The target is a DUF4783 domain-containing protein from Bacteroidales, or possibly one domain of it.

Target sequence: MYNFLKITCLLLPLLVCGRLSAQSQNPERLDVFTPISKYIVSGDAECLSAWFDENLDLSVIAQEGNASRNQAKRIIKAFFSSYTPRDFTITHTAEKANMKYALGNLSAGGENFTVTIFITTKGDGYKIQQFKIEKM

Starting nanobody (VHH), numbered sequentially along the chain: QVQLVESGGGLVQAGGSLRLSCGASGTIFSIIFMGWYRQASGKQRELVASILSDGNMKYADSVKGRFTISRDNAKNTVYLQMNSLKPEDTAVYYCKALELKGRRINSYWGQGTQVTVSS

This is the structural model for those sequences.
């Protein structure tokens, strides 16, 4: 059972969030926001949370605070259950030093949201340090 | 801390023009995004135009070619020039800014300015 990665593809051990050792399913390019966007629009809190740092700044509508990855997964899953994603479009991305961020528009549950995703380099990969869903 | 104040709204006839201003207090180097949103009565708020700190600009399809976003770093202000206004542009217009402070992005909204376009 795959969630693609790549349509492609995929694979591997028990977890098929599409970032395992053989990441070839989109041969044209890979960037960190492409898979994250796919998980947001598909409402896949499990695969999305694999990008969360162990603790992150989470803000969902009126509720914000520091959350563990597992707490954030549960909160995001509840959000996707209440607001089924229909469309997600990244409008801006940027980099500064070891930081990347993206701003996007999410259409979910008949409502519109702005999404802010802040990622930093951690070890040899990228982890989400801040994830914000704000009612537009 | 950033505070946003919008101005320049008003009543205008279709085909006319208005220029909205959004003054931001705070350090210029910490603002990474400024944008204009609008909310018509009974509708959801939508992005109209935005500008990044590097000058990259984006527009909603409904306003392309009629609206222009710009930024004056010396005045710490963002503008929305609205030309060829239509009745469907009637809305409250809100300014939004994102601040990068250390390792955190903070979001700020202005209070809004009414734009009314009469037939």
């Amino acid at each position: 059972m795959y969630n693609f990665l790549k349509i492609t593809c995929l694979l591997l051990p028990l977890l098929v969030c599409g970032r395992l050792s053989a990441q070839s399913q989109n041969p044209e390019r890979l960037d960190v926001f492409t898979p994250i966007s796919k998980y947001i629009v598909s409402g896949d809190a499990e695969c999305l949370s694999a990008w969360f740092d162990e603790n992150l700044d989470l803000s969902v509508i009126a509720q914000e605070g520091n959350a563990s990855r597992n707490q954030a997964k549960r909160i995001i899953k509840a959000f996707f259950s209440s607001y089924t994603p229909r469309d997600f479009t990244i409008t801006h991305t940027a980099e500064k030093a070891n930081m990347k961020y993206a701003l996007g528009n999410l259409s979910a549950g008949g409502e519109n949201f702005t999404v802010t995703i802040f990622i930093t380099t951690k070890g040899d990969g990228y982890k989400i340090q801040q994830f914000k869903i704000e009612k537009m | 801390q950033v505070q946003l104040v919008e101005s320049g709204g008003g009543l205008v006839q279709a085909g006319g023009s208005l220029r909205l201003s959004c003054g931001a207090s705070g350090t210029i180097f910490s603002i990474i995004f400024m944008g204009w949103y609008r909310q018509a009565s009974g509708k959801q708020r939508e992005l109209v135009a935005s500008i990044l700190s590097d000058g990259n600009m984006k527009y909603a399809d409904s306003v392309k070619g009629r609206f222009t976003i710009s930024r004056d770093n010396a005045k710490n202000t963002v503008y929305l020039q609205m030309n060829s206004l239509k009745p469907e542009d009637t809305a409250v217009y809100y300014c939004k800014a994102l601040e990068l402070k250390g390792r955190r992005i903070n979001s700020y909204w202005g209070q809004g300015t009414q734009v009314t376009v009469s037939s």

All structures and changes in binding described here are computed predictions, not measurements.

The first variant carries F33S in the binder's CDR1, where the phenylalanine rests against target H92 and L103. It is expected to be a weaker binder than the starting design, which remains the running best. Serine only grazes L103 and no longer reaches H92. Binder Y37 picks up target T114, but binder K58 loses its hydrogen bond to the backbone of target T91. A small polar side chain probably leaves bare a surface that the ring covered.

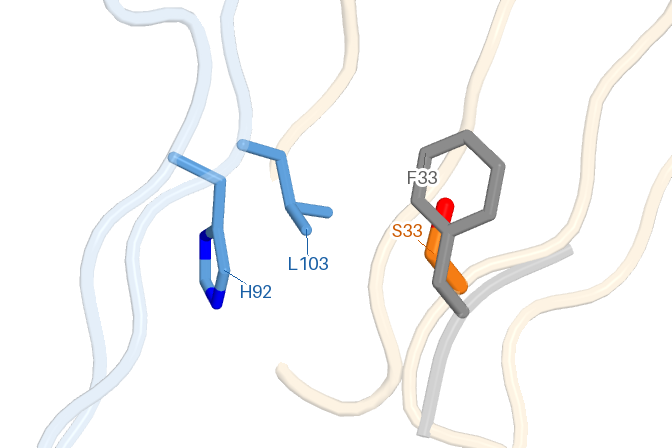
F33S beside target H92 and L103, with the old side chain in gray, the new one in orange and target residues in blue. Each close-up shows one of several predicted models, with close polar atoms joined by dashes; the text follows the consensus of the predictions, so the two can differ.

N56S replaces a CDR2 asparagine that has no consistent contact with the target. Predicted binding is essentially unchanged, and the running best keeps N56. Serine finds no lasting partner either, so this exchange of small polar residues appears to matter little to the interface.

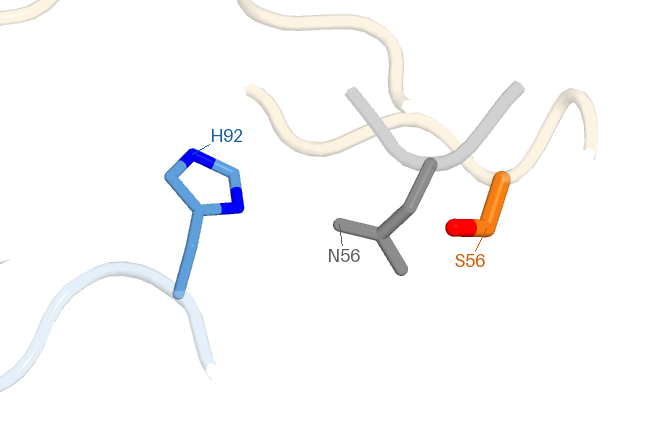
N56S, shown with target H92.

In CDR3, binder S107 forms a hydrogen bond to target E134. The variant S107W is expected to be a weaker binder and is set aside. Tryptophan lies against target Q130 and K132, but the bond to E134 is gone. Elsewhere, the backbone of binder I32 bonds to target Y101 and binder L100 meets target M99, while binder I105 leaves target T116. The added surface apparently does not make up for the lost hydrogen bond and the disturbance nearby.

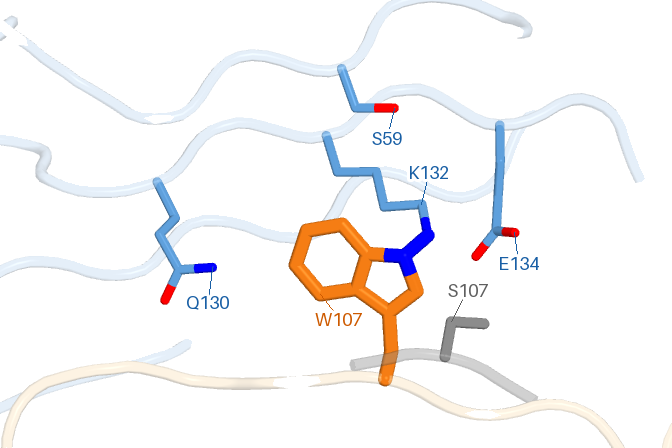
S107W among target S59, Q130, K132 and E134.

S107N puts asparagine in place of the same serine, the partner of target E134. A much weaker binder is expected, and the serine stays. No reliable bound arrangement emerges for this variant, so its contacts cannot explain the result. Asparagine can donate hydrogen bonds, but its longer, planar amide may not fit where the short hydroxyl does.

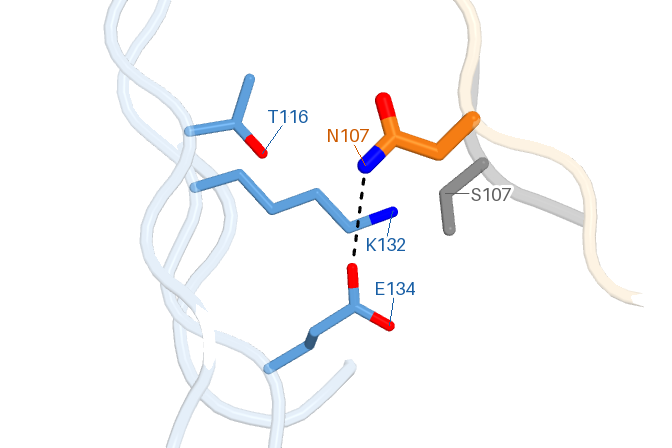
S107N with target T116, K132 and E134.

The replacement S30E falls in CDR1, at a serine with no regular partner on the target. This variant is expected to be a stronger binder and becomes the running best. The glutamate forms a salt bridge with target K96. Binder F33, S50 and K58 all lose contact with target H92, yet the balance is favorable. The likely reason is that a previously idle position now has both the reach and the negative charge to pair with the lysine.

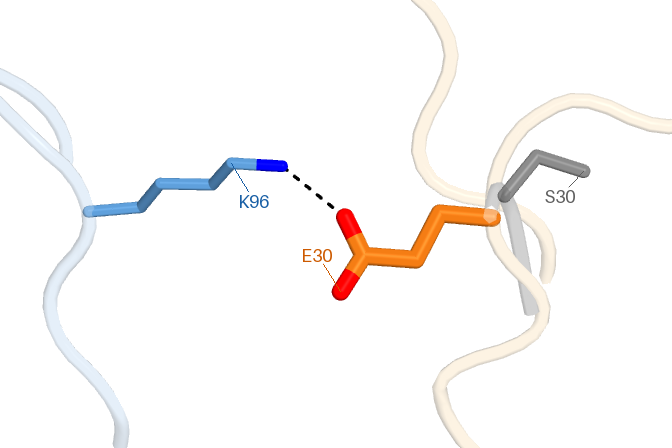
S30E next to target K96.

With E30 in place, R103H changes a CDR3 arginine that leans on target F118. The result is expected to be a weaker binder, so R103 is retained. Histidine still touches F118 and also meets target M99, which leaves the decline without an obvious explanation in the contacts. Arginine's length, flexibility or positive charge may suit this site better than a short, mostly neutral ring.

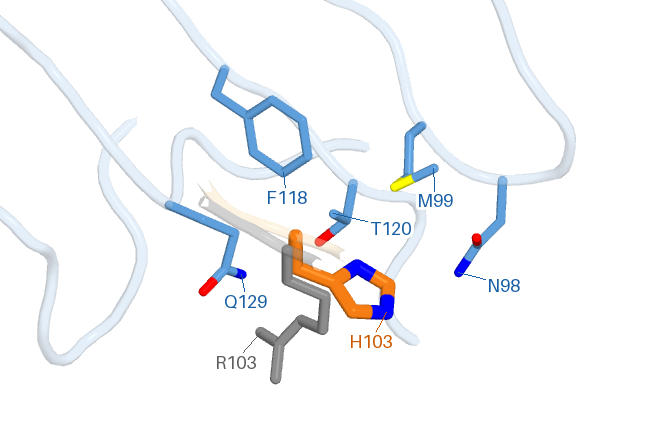
R103H near target N98, M99, F118, T120 and Q129.

Its neighbor in CDR3, binder G102, only brushes target M99. For G102Q, binding is predicted to be about the same, and the glycine stays. Glutamine makes equally marginal contact with M99, suggesting that there is room for a side chain here but little for this one to engage.

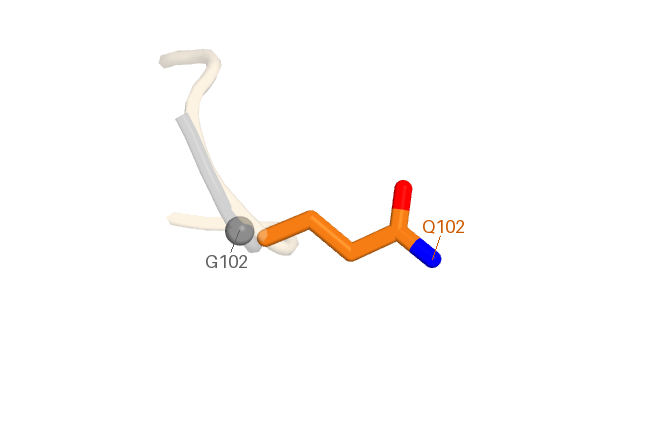
G102Q, with no target residue close enough to be drawn.

I32F enlarges a CDR1 residue that sits against target Y101. This variant is expected to be a much weaker binder and is not kept. Phenylalanine still contacts Y101, and binder F33, S50 and K58 even recover their contacts with target H92. These contacts do not account for so large a drop. One possibility is that the rigid ring is too bulky to sit comfortably between the loop and the tyrosine.

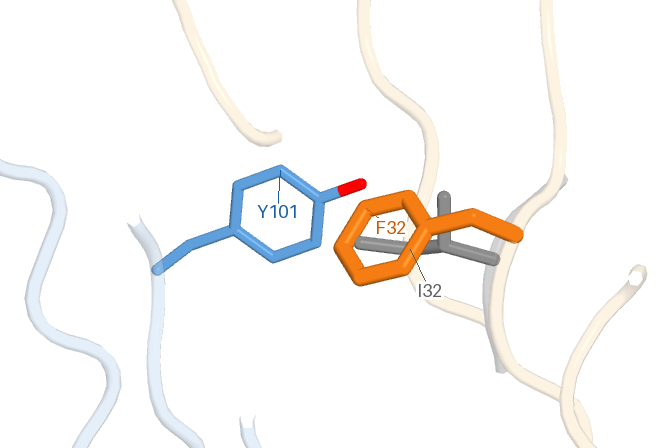
I32F against target Y101.

S107D places a negative charge where the binder's serine bonds to target E134. It is expected to make a weaker binder, and the running best is unchanged. Aspartate contacts target K132 and forms a salt bridge with it, but also lies close to the like charge of E134. Binder E30, F33 and Q44 gain contacts, while binder K96 loses its hydrogen bond to target T114 and binder R103 leaves target F118. Repulsion probably offsets the new bridge. All three replacements tried here fare worse than serine, which points to a need for a small, neutral hydrogen-bond donor.

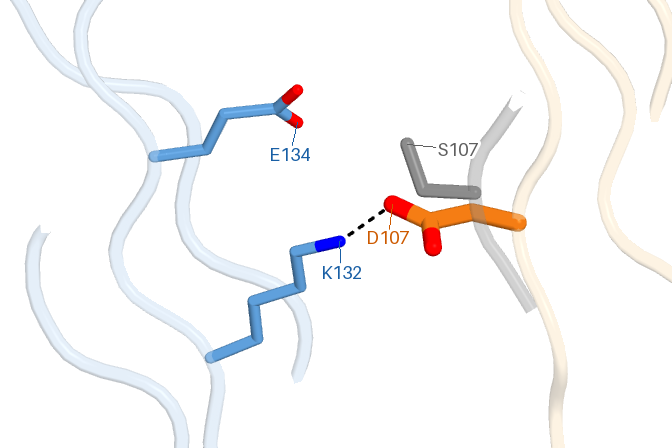
S107D with target K132 and E134.

I32S shrinks the binder's isoleucine beside target Y101 and makes it polar. The variant is expected to be neither a stronger nor a weaker binder, so I32 remains. Serine keeps contact with Y101 and adds a hydrogen bond to it. Binder F33, L98 and L100 gain contacts, whereas binder K96, R103 and I105 lose theirs with target T114, F118 and T116, respectively. The gains and losses may simply cancel. Taken with the phenylalanine result, this suggests that position 32 tolerates a smaller side chain more readily than a larger one.

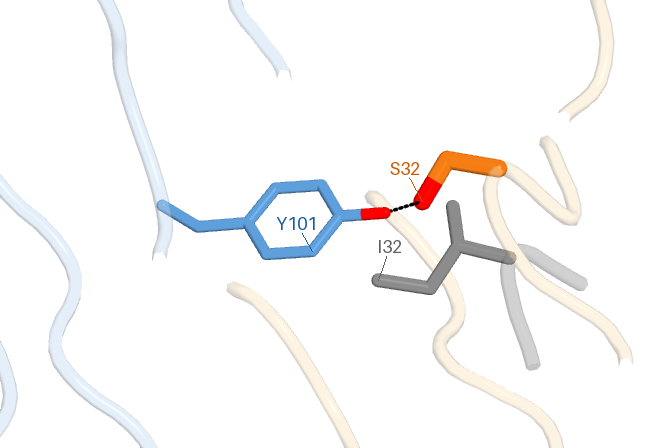
I32S against target Y101.

Binder I105, in CDR3, nestles against target Y101, T116 and F118, and its backbone forms a hydrogen bond with target Q130. I105M is expected to be a far weaker binder and is dropped. Methionine preserves the backbone bond and the contacts with Y101 and F118, but misses T116. Although binder L100 and R103 gain contacts, binder Y37 leaves target M136, and binder Q44 and K96 lose hydrogen bonds to target G110 and T114. A flexible, unbranched chain may fill this site less snugly, shifting the nanobody enough to affect distant framework contacts.

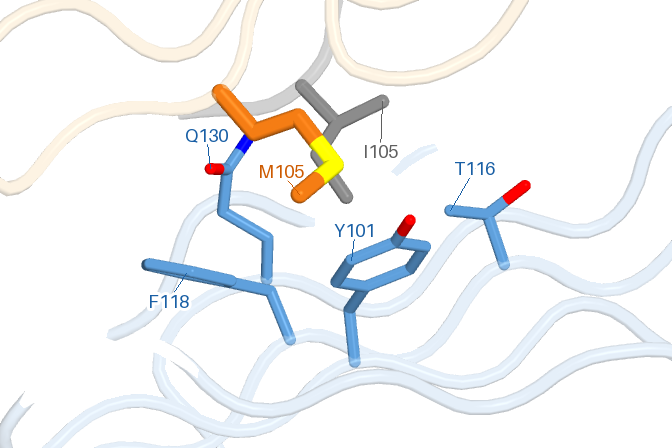
I105M among target Y101, T116, F118 and Q130.

L100V shortens a CDR3 leucine that lies against target F118. The prediction is for a much weaker binder, and the leucine is kept. Valine makes no sustained contact with the target, and gains by binder E30 at target K96 and by binder F33 and S50 at target H92 do not compensate. Valine is also hydrophobic, but it probably lacks the reach needed here, and its branching next to the backbone may alter the loop.

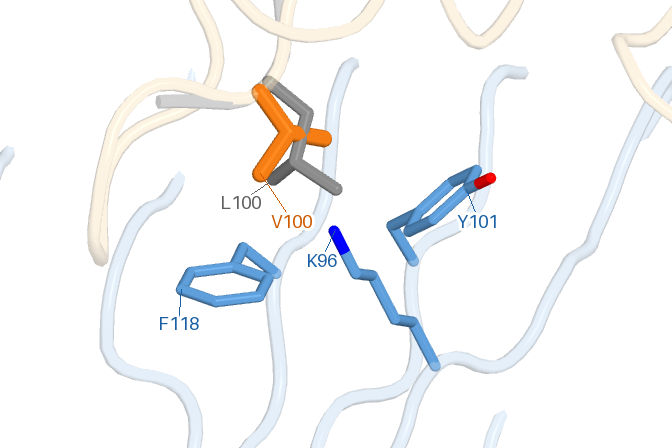
L100V with target K96, Y101 and F118.

R104Y replaces the CDR3 arginine that forms a salt bridge with target D57. This variant is expected to be a weaker binder than the running best, which keeps R104. Tyrosine rests against target D57 and Q130 but cannot supply a positive charge. Binder F33 and S50 regain target H92, while binder R103 loses target F118. Surface contact seems a poor substitute for the charge pair.

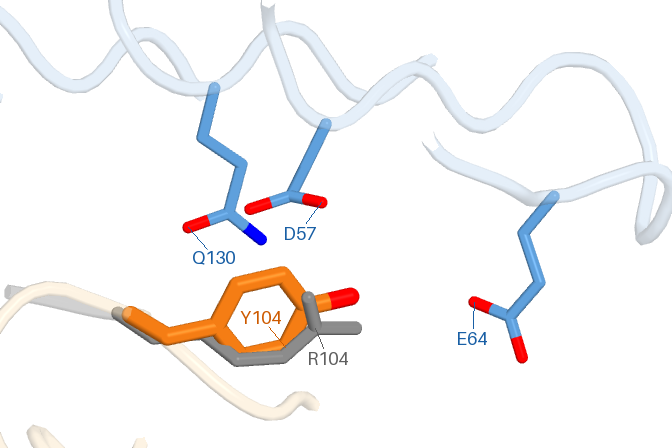
R104Y near target D57, E64 and Q130.

In CDR2, L52G removes a side chain that presses against target H92. A stronger binder is expected, and this variant becomes the running best, carrying E30 and G52. Glycine itself makes only slight contact with H92. However, binder F33 regains that histidine, the backbone of binder R45 bonds to target N112, and binder W109 settles against target E134. The leucine may have been holding the surfaces apart, so that removing it lets other residues seat more closely.

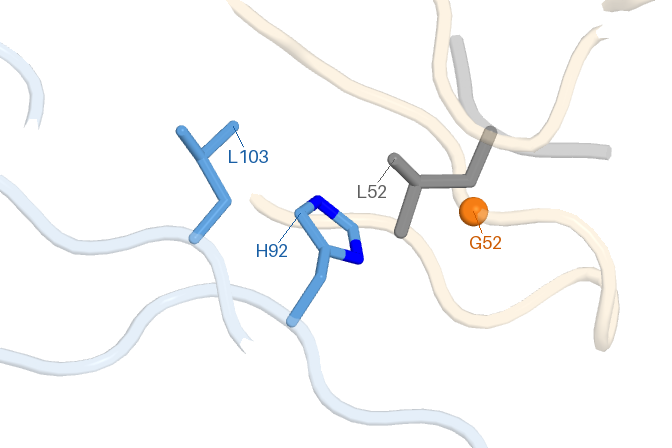
L52G beside target H92 and L103.

I105V trims the binder's isoleucine that contacts target Y101, T116 and F118 and bonds through its backbone to target Q130. It is expected to be a weaker binder, so I105 stays. Valine holds T116, F118 and the backbone bond but falls short of Y101, and a new backbone hydrogen bond from binder N56 to target H92 does not make up the difference. Methionine missed T116 and valine misses Y101, which suggests that the site needs both the branching and the length of isoleucine.

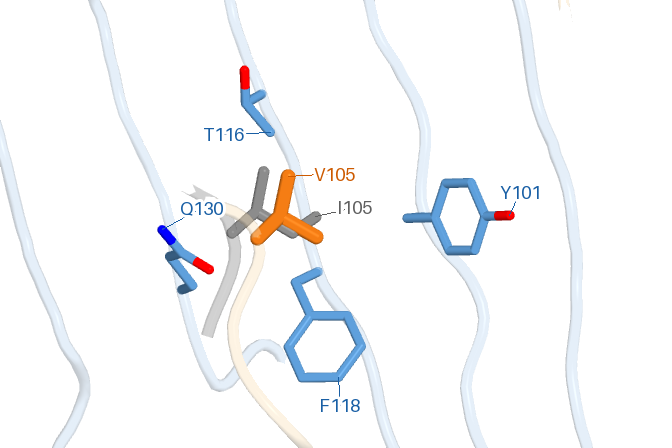
I105V among target Y101, T116, F118 and Q130.

L98W puts tryptophan in place of a CDR3 leucine that touches target L103. The variant is expected to be a stronger binder and takes over as the running best, with E30, G52 and W98. Tryptophan keeps L103, extends to target T114 and forms a hydrogen bond with target T116. Binder F33 also spreads onto target T93, A94 and Y101, although binder I105 leaves target F118 and binder W109 loses target E134. The indole probably suits this mixed surface because it offers a broad nonpolar face to the leucine and an NH group to a threonine.

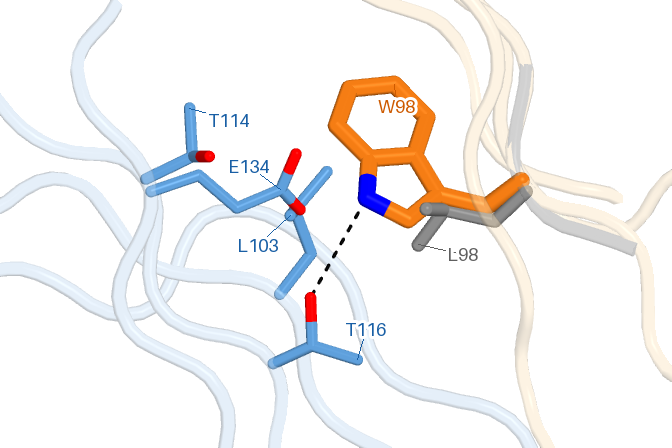
L98W with target L103, T114, T116 and E134.

S53E introduces a negative charge at a CDR2 serine that just skims target A94. No appreciable change in binding is predicted, and the running best keeps S53. Glutamate also only skims A94, and binder F33 loses its contact with target Y101. Unlike the glutamate at binder position 30, this one forms no salt bridge, which may be why it brings no benefit.

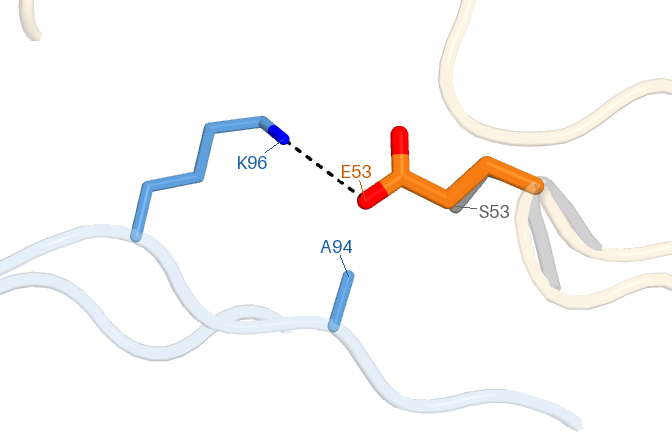
S53E near target A94 and K96.

The best design overall carries S30E, L52G and L98W. It is expected to be a much stronger binder than the starting nanobody, and its interface is modelled with confidence.

Final sequence: QVQLVESGGGLVQAGGSLRLSCGASGTIFEIIFMGWYRQASGKQRELVASIGSDGNMKYADSVKGRFTISRDNAKNTVYLQMNSLKPEDTAVYYCKAWELKGRRINSYWGQGTQVTVSS

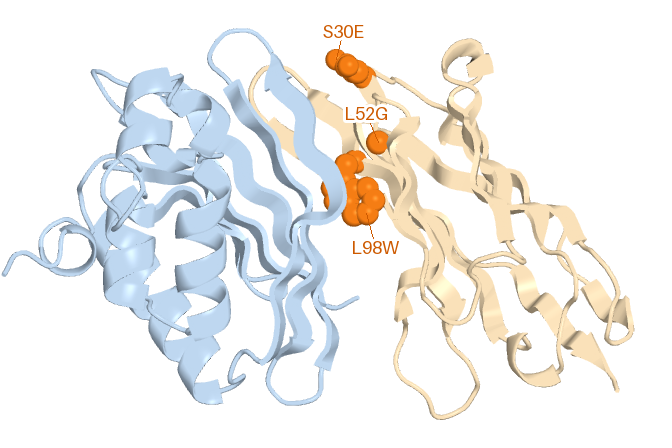
The whole final complex, with the target in pale blue, the binder in pale orange and the side chains that differ from the start as orange spheres.

The predictions favor a binder that covers the target's exposed strands with well-fitted hydrophobic side chains. In the final model, binder F33 spans target H92, T93, A94, Y101, A102 and L103, while binder W98 covers target L103 and T114 and bonds to T116. Binder I105 sits on target Y101 and T116, and binder L100 now lies against target K96 and Y101. Large aromatics are favored at binder positions 33 and 98, leucine at 100 and isoleucine at 105. Arginine is preferred to histidine at binder position 103, beside target M99 and F118. Glycine is favored at binder position 52, where its backbone bonds to target H92 alongside binder S50.

Around this core, the predictions favor matched polar partners: binder E30 for target K96, binder R104 for target D57, and the small hydroxyl of binder S107 for target E134. Binder K96 also pairs with E134, and the framework contacts target G110 and M136, though these binder positions were not varied.

The changes to avoid, by these predictions, are shrinking binder F33 or L100, reshaping I105, putting a bulky ring at position 32, removing the charge at 104, and placing a larger or acidic residue at 107. The replacements tried at binder positions 53, 56 and 102, which scarcely engage the target, make little predicted difference.